# Substitutions in a minibinder against a DUF4333 domain-containing protein

The target was a DUF4333 domain-containing protein from an Acidimicrobiaceae bacterium.

Target sequence: MTILMAILLLASGCGSKPAFKDEVAKIIHGRCVVALEQQADSVASLLEAELSIADACTCAVDLVAENYEVIDLTMMGDETMDIVLTNAGRTCTDRLTG

Starting binder sequence: HSRRRRRRIIRRLLRRYRRFRGLRRFTRDNFRLLKLVLRQQGFRGREIDDIIKEFFEEIGLDHPEFFREFHLD

In silico complex, binder last:
Amino acid sequence: MTILMAILLLASGCGSKPAFKDEVAKIIHGRCVVALEQQADSVASLLEAELSIADACTCAVDLVAENYEVIDLTMMGDETMDIVLTNAGRTCTDRLTG
Amino acid sequence: HSRRRRRRIIRRLLRRYRRFRGLRRFTRDNFRLLKLVLRQQGFRGREIDDIIKEFFEEIGLDHPEFFREFHLD
């Protein structure tokens, strides 16, 4: 019991791989929030469902990861990234509220 | 061979750069993401800096002040 729980905690706290995912996810999530909050229909739908823009953007980060590698993100300009994240955020809003 | 791996990753970076119609400026976020990708591929700190420098030279992106500023991890 105790040894198993300690192993799980060590794996969860294992250094660079979770930090890599978290740091990339944090960057993309932050940009998604800025992009999606400008979409009035999405904001209204989320509010009606008692969900936050942040909730939709958590979904959007995963959706972006399905369609793009991190190496792709390194090369996106601001306009392209905003379009991609707006589309992902709207898709996720529809999924969460539909 | 590390040289073969380096050439392969630079070719991948160039392919992505061309596909996304060119990053005109590397921002702090782009630079951090690029370093994270290279670290995930198993490159070490100095190798990472050398790869990024070679990539910048290949695309003609002149950010010497920006590169020096973000040389640190």

All structures and binding outcomes described here were computed predictions, not measurements.

## Candidate 1: F20Y

The predicted effect of F20Y on affinity was beneficial. In the binder's first helix, F20 had rested against target Y68, D72, M75 and M76. Tyrosine kept all but Y68, while binder L33 gained contact with target V70. A ring bearing a hydroxyl may have suited this mix of methionine and acidic side chains. This candidate replaced the starting design as the reference, the best design so far, on which new substitutions were made and judged.

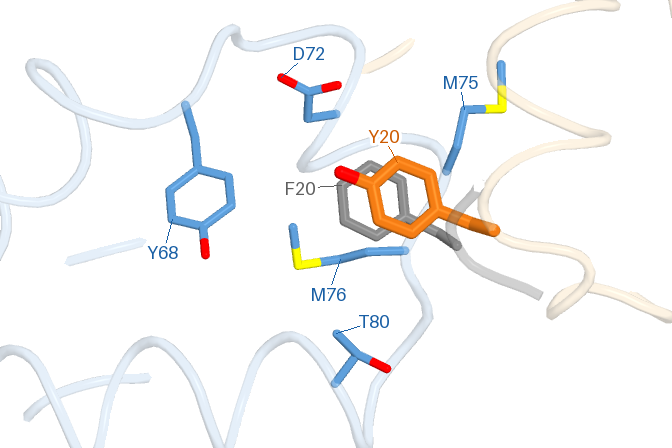
Binder F20Y, with the old side chain gray, the new one orange, and target Y68, D72, M75, M76 and T80 blue. Dashes in these pictures mark polar contacts in a single prediction; the text counts only contacts that most of the models share.

## Candidate 2: V37P

With V37P installed, the design was predicted to be a far inferior binder. V37, in the binder's second helix, had touched target V70, but the variant could not be placed reliably on the target. Proline lacks the backbone amide hydrogen that a helix needs, so it probably distorted this binding helix. The reference kept valine.

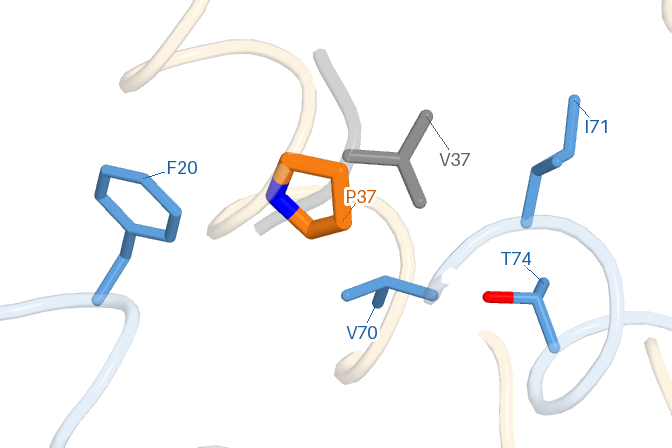
Binder V37P, laid onto the reference pose, near target F20, V70, I71 and T74.

## Candidate 3: Y20H

The Y20H variant was predicted to bind about as well as the reference. The smaller ring in the first helix still met target D72 and M75 but no longer reached M76, whose backbone gained a hydrogen bond from binder N30. The loss and gain may have balanced, and tyrosine stayed.

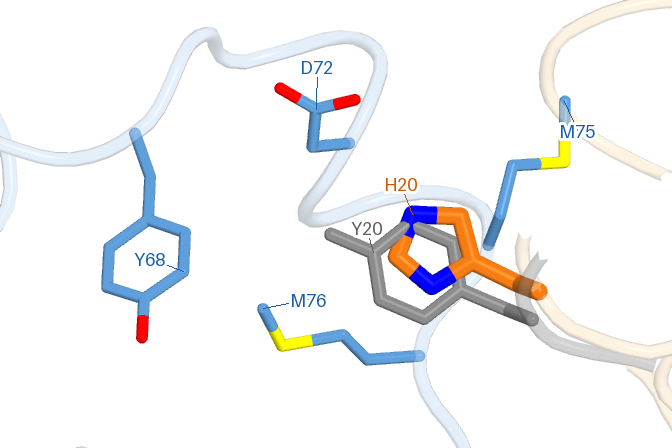
Binder Y20H beside target Y68, D72, M75 and M76.

## Candidate 4: L23I

On this prediction, L23I made binding no appreciably stronger or weaker. L23, in the loop after the binder's first helix, had lain against target M75 and G77. Isoleucine kept these and added M76, while binder R19 formed a salt bridge with target D72. The loop apparently accepted either hydrophobic isomer, but the added contacts brought no clear benefit and L23I was not carried forward.

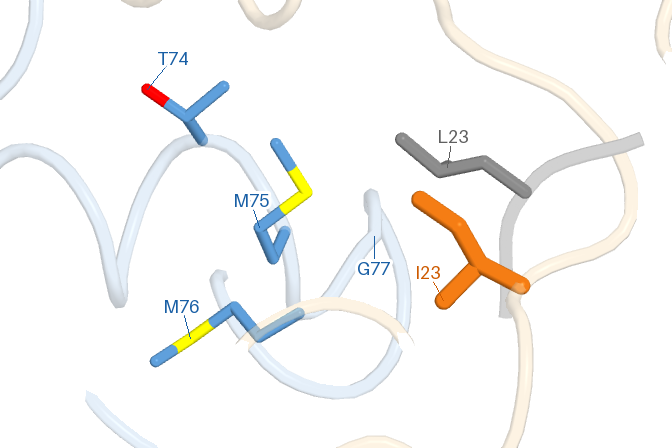
Binder L23I beside target T74, M75, M76 and G77.

## Candidate 5: L33M

With L33M in place, modelled binding stayed about level. From the binder's second helix, L33 had contacted a largely hydrophobic patch of target V24, I27, V70, L73 and T74. Methionine retained all but I27. Binder R32 gained a salt bridge with target E23, whereas binder D29 lost its bridge with target R31, and binder F26 and L36 parted from target M75 and V24, respectively. A flexible nonpolar chain seemed an adequate stand-in, but the reference was unchanged.

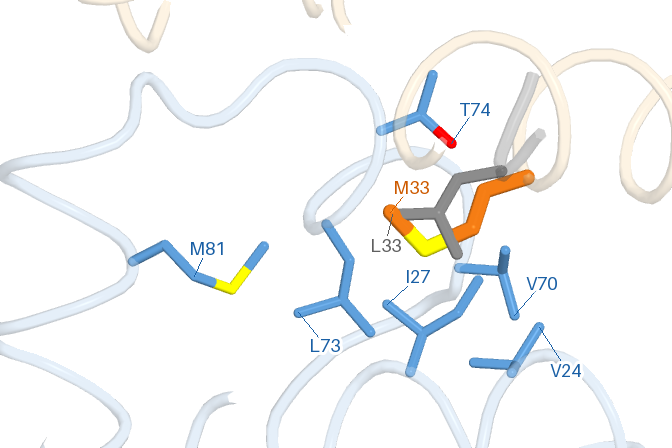
Binder L33M among target V24, I27, V70, L73, T74 and M81.

## Candidate 6: R16L

Little effect on affinity was expected from R16L. In the binder's first helix, R16 had formed salt bridges with target E69 and D72 and leaned on I71 and M75. Leucine gave up the bridges and lay against target I71, D72 and M75. Binder N30 gained a hydrogen bond to the target M76 backbone, and binder L33 lost target V70. Salt bridges carry a cost in shedding water, which may explain why nonpolar contact served equally well. Arginine was retained.

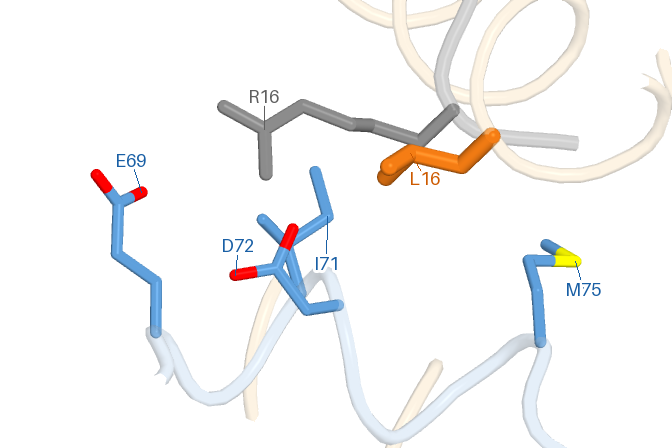
Binder R16L near target E69, I71, D72 and M75.

## Candidate 7: D29Y

With D29Y installed, the model indicated a roughly equivalent binder. D29, in the binder's second helix, had touched target I27 and paired with the charge of R31. Tyrosine lay against both, perhaps replacing the salt bridge with comparably useful ring contact. Binder R19 gained a salt bridge with target D72, binder N30 hydrogen-bonded to the target M76 backbone, and binder L33 lost target V70. The substitution was not adopted.

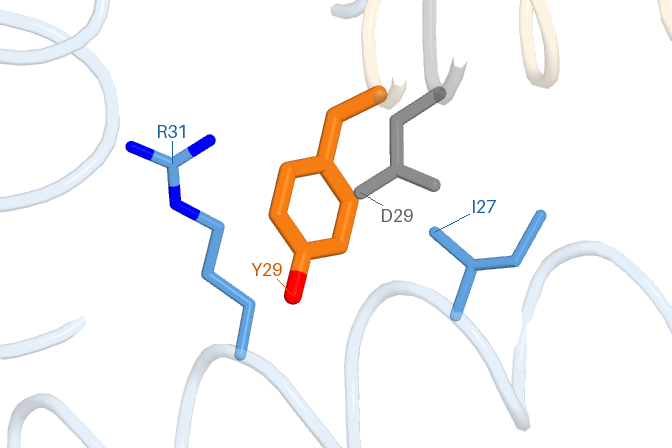
Binder D29Y beside target I27 and R31.

## Candidate 8: L36I

In the computation, the L36I variant bound about as well as the reference. Leucine and isoleucine both met target E23 and V24 from the second helix, and contacts elsewhere were unchanged. The position appeared indifferent to this shift in branching, and leucine remained.

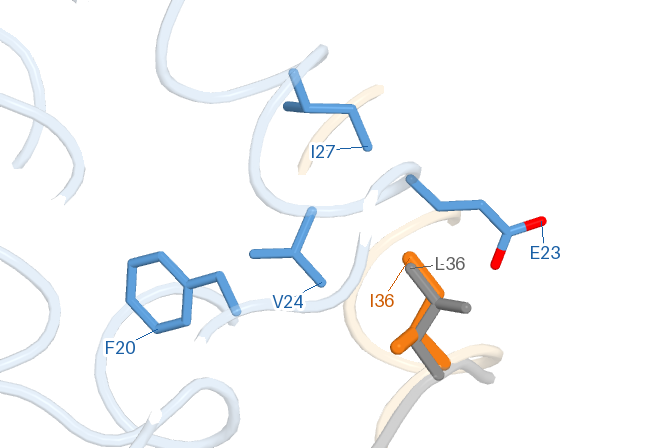
Binder L36I near target F20, E23, V24 and I27.

## Candidate 9: V37F

On this prediction, V37F made binding stronger. In the reference, this second-helix valine had reached only target V70. Phenylalanine spanned V70 and I71, although binder L33 lost its own contact with V70. The larger ring probably covered these hydrophobic target side chains more fully. This candidate, carrying F20Y and V37F, became the reference.

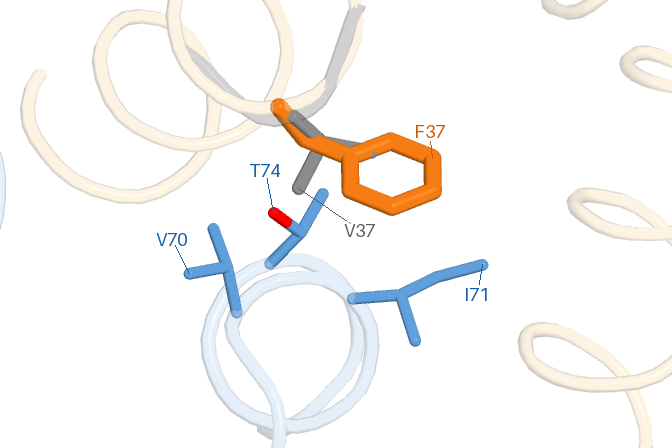
Binder V37F, with the old binder laid onto the new pose, near target V70, I71 and T74.

## Candidate 10: L33Y

With L33Y in place, predicted binding fell. Tyrosine met the same target residues as the second-helix leucine had: V24, I27, L73 and T74. Binder N30 even gained contact with target T74 and a hydrogen bond to the L73 backbone. The contacts did not explain the decline, though a bulky ring with a polar tip may have fitted this nonpolar patch poorly. The substitution was dropped.

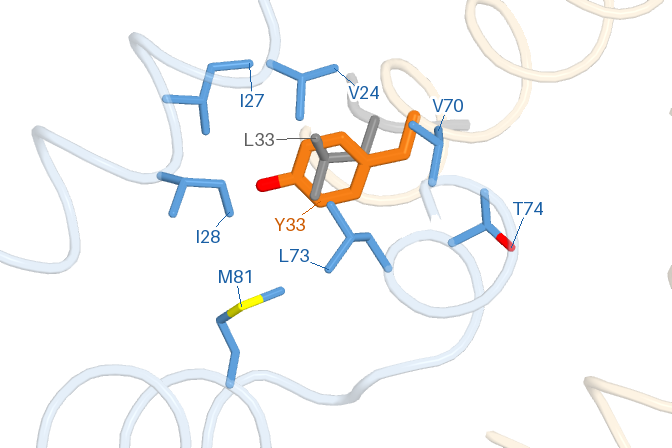
Binder L33Y among target V24, I27, I28, V70, L73, T74 and M81.

## Candidate 11: L33V

The computed effect of L33V on affinity was detrimental. The shorter side chain kept target I27, L73 and T74 but lost V24, while binder N30 again hydrogen-bonded to the target L73 backbone. Taken with methionine and tyrosine, valine suggested that this second-helix position needed an aliphatic chain long enough to reach target V24. The reference kept leucine.

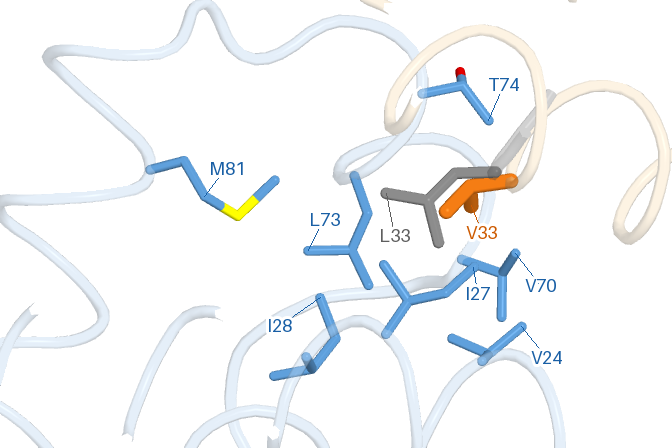
Binder L33V among target V24, I27, I28, V70, L73, T74 and M81.

## Candidate 12: Y17V

With Y17V installed, the design was expected to be an inferior binder. Y17, in the binder's first helix, had rested on target M75. Valine still touched it, but binder R12 lost contact with target I71. Aromatic rings pair well with methionine sulfur, and a small branched side chain may have covered M75 less well or weakened the helix. Tyrosine stayed.

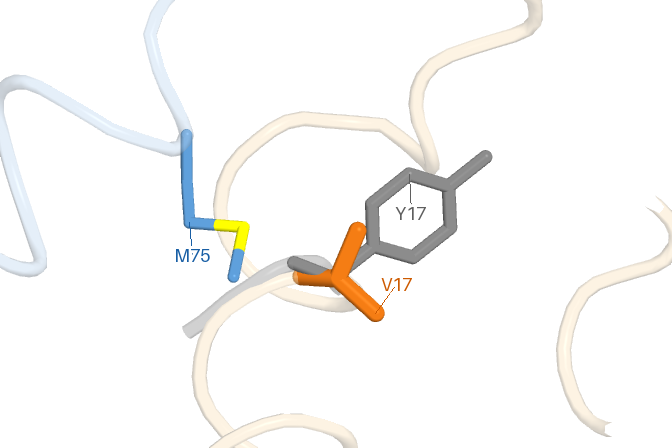
Binder Y17V beside target M75.

## Candidate 13: T27V

The T27V variant was predicted to bind far worse. T27, in the loop before the binder's second helix, had touched target D78 and hydrogen-bonded to it. The variant yielded no dependable bound arrangement, so its contacts were unknown. Valine replaces threonine's hydroxyl with a methyl group, which may have been unfavorable beside a carboxylate. The reference was unchanged.

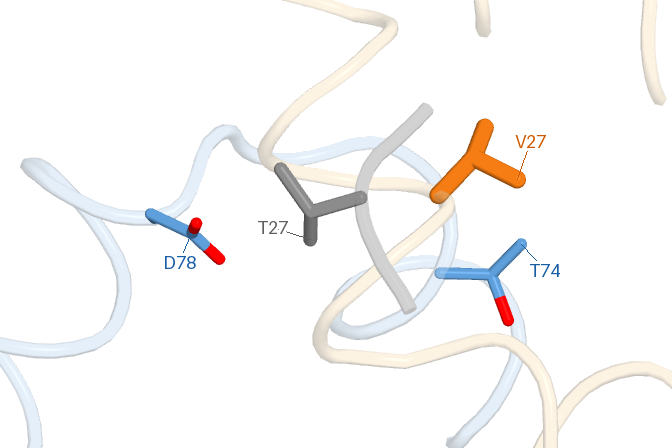
Binder T27V, laid onto the reference pose, near target T74 and D78.

## Candidate 14: T27Y

On this prediction, T27Y left binding about the same. Tyrosine stayed against target D78 without the hydrogen bond, and binder N30 gained one to the target L73 backbone. The bond to D78 was therefore dispensable, and its loss alone could not explain the valine result. This loop position may simply have preferred a side chain with some polarity. Threonine was retained.

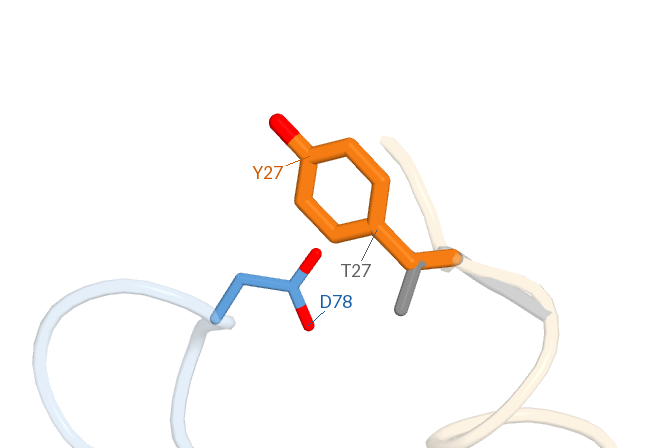
Binder T27Y beside target D78.

## Candidate 15: R21G

With R21G in place, predicted binding rose sharply. Neither arginine nor glycine made persistent contact with the target from this loop position just past the first helix, and binder L23 lost contact with target M75. The contacts did not account for the gain. Glycine can adopt backbone angles that strain other residues, so it may have eased the turn out of the helix. This candidate became the reference.

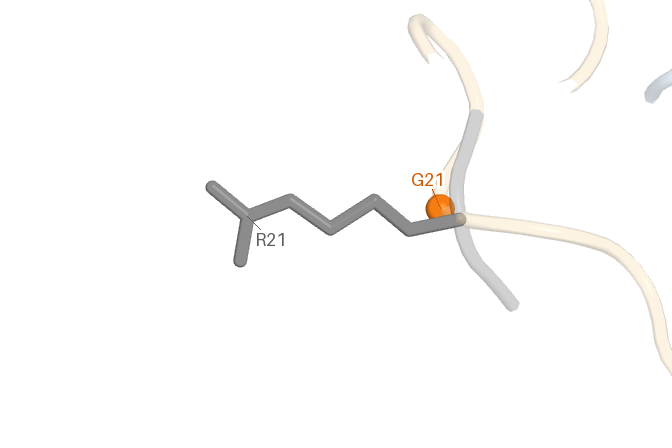
Binder R21G, with no target residue close enough to be drawn.

## Candidate 16: L36M

The expected effect of L36M on affinity was detrimental. In the second helix, methionine kept leucine's contacts with target E23 and V24 and added I27. Binder T27 gained contact with target D78, and the backbone of binder L34 hydrogen-bonded to target T74. These gains left the decline unexplained, though methionine may have been costlier to hold still than leucine or isoleucine. The substitution was set aside.

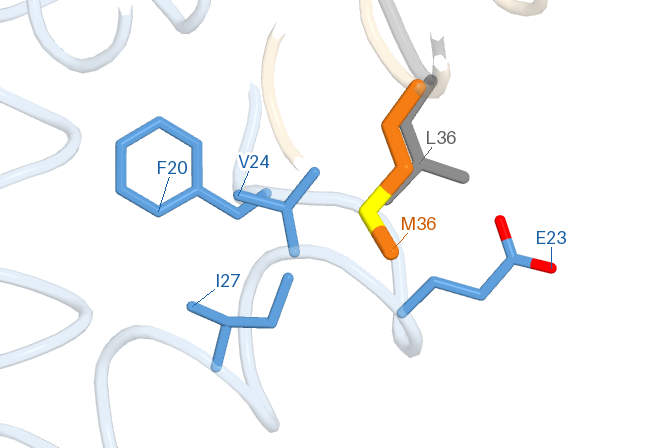
Binder L36M near target F20, E23, V24 and I27.

## The final design: F20Y, R21G and V37F

Candidate 15 was the best design overall. It had a confidently modelled interface and was predicted to bind far better than the starting design.

Final binder sequence: HSRRRRRRIIRRLLRRYRRYGGLRRFTRDNFRLLKLFLRQQGFRGREIDDIIKEFFEEIGLDHPEFFREFHLD

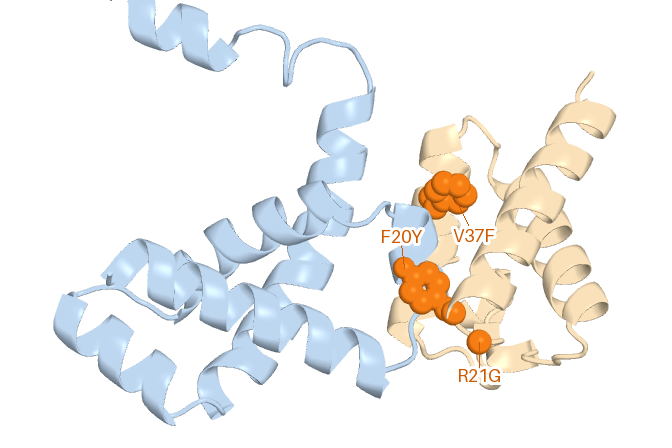
The final complex, with the target pale blue, the binder pale orange and the side chains that differ from the start as orange spheres.

## What the predictions favored

The predictions favored a binder that covered the target's stretch from V70 to G77 with aromatic and aliphatic side chains. In the final model, binder L13, Y17, Y20, F26 and F55 surrounded target M75, and binder F37 lay across target V70 and I71. Rings did better than valine at binder positions 17 and 37. At binder position 20, a polar ring was preferred: tyrosine outperformed phenylalanine, histidine roughly matched tyrosine, and the final Y20 hydrogen-bonded to target D72.

The patch around target V24, I27 and L73 called for medium-sized aliphatic side chains: leucine or methionine at binder position 33, and leucine or isoleucine at 36. In the binder's loop, the predictions strongly favored glycine over arginine at 21, and accepted leucine or isoleucine at 23 and threonine or tyrosine at 27.

The salt bridges from binder R16 and D29 could each be traded for packing with little predicted change. Binder N30 hydrogen-bonded to the backbone of target T74 and M76, binder R39 paired with target E23, and binder R39 and Q40 touched target F20, but those binder positions were never varied.

The binder residues to avoid, on these predictions, were above all proline at 37 and valine at 27, followed by valine at 17, tyrosine or valine at 33, and methionine at 36. Added contacts alone were a poor guide, since the largest predicted gain came from a loop position with no lasting contact with the target.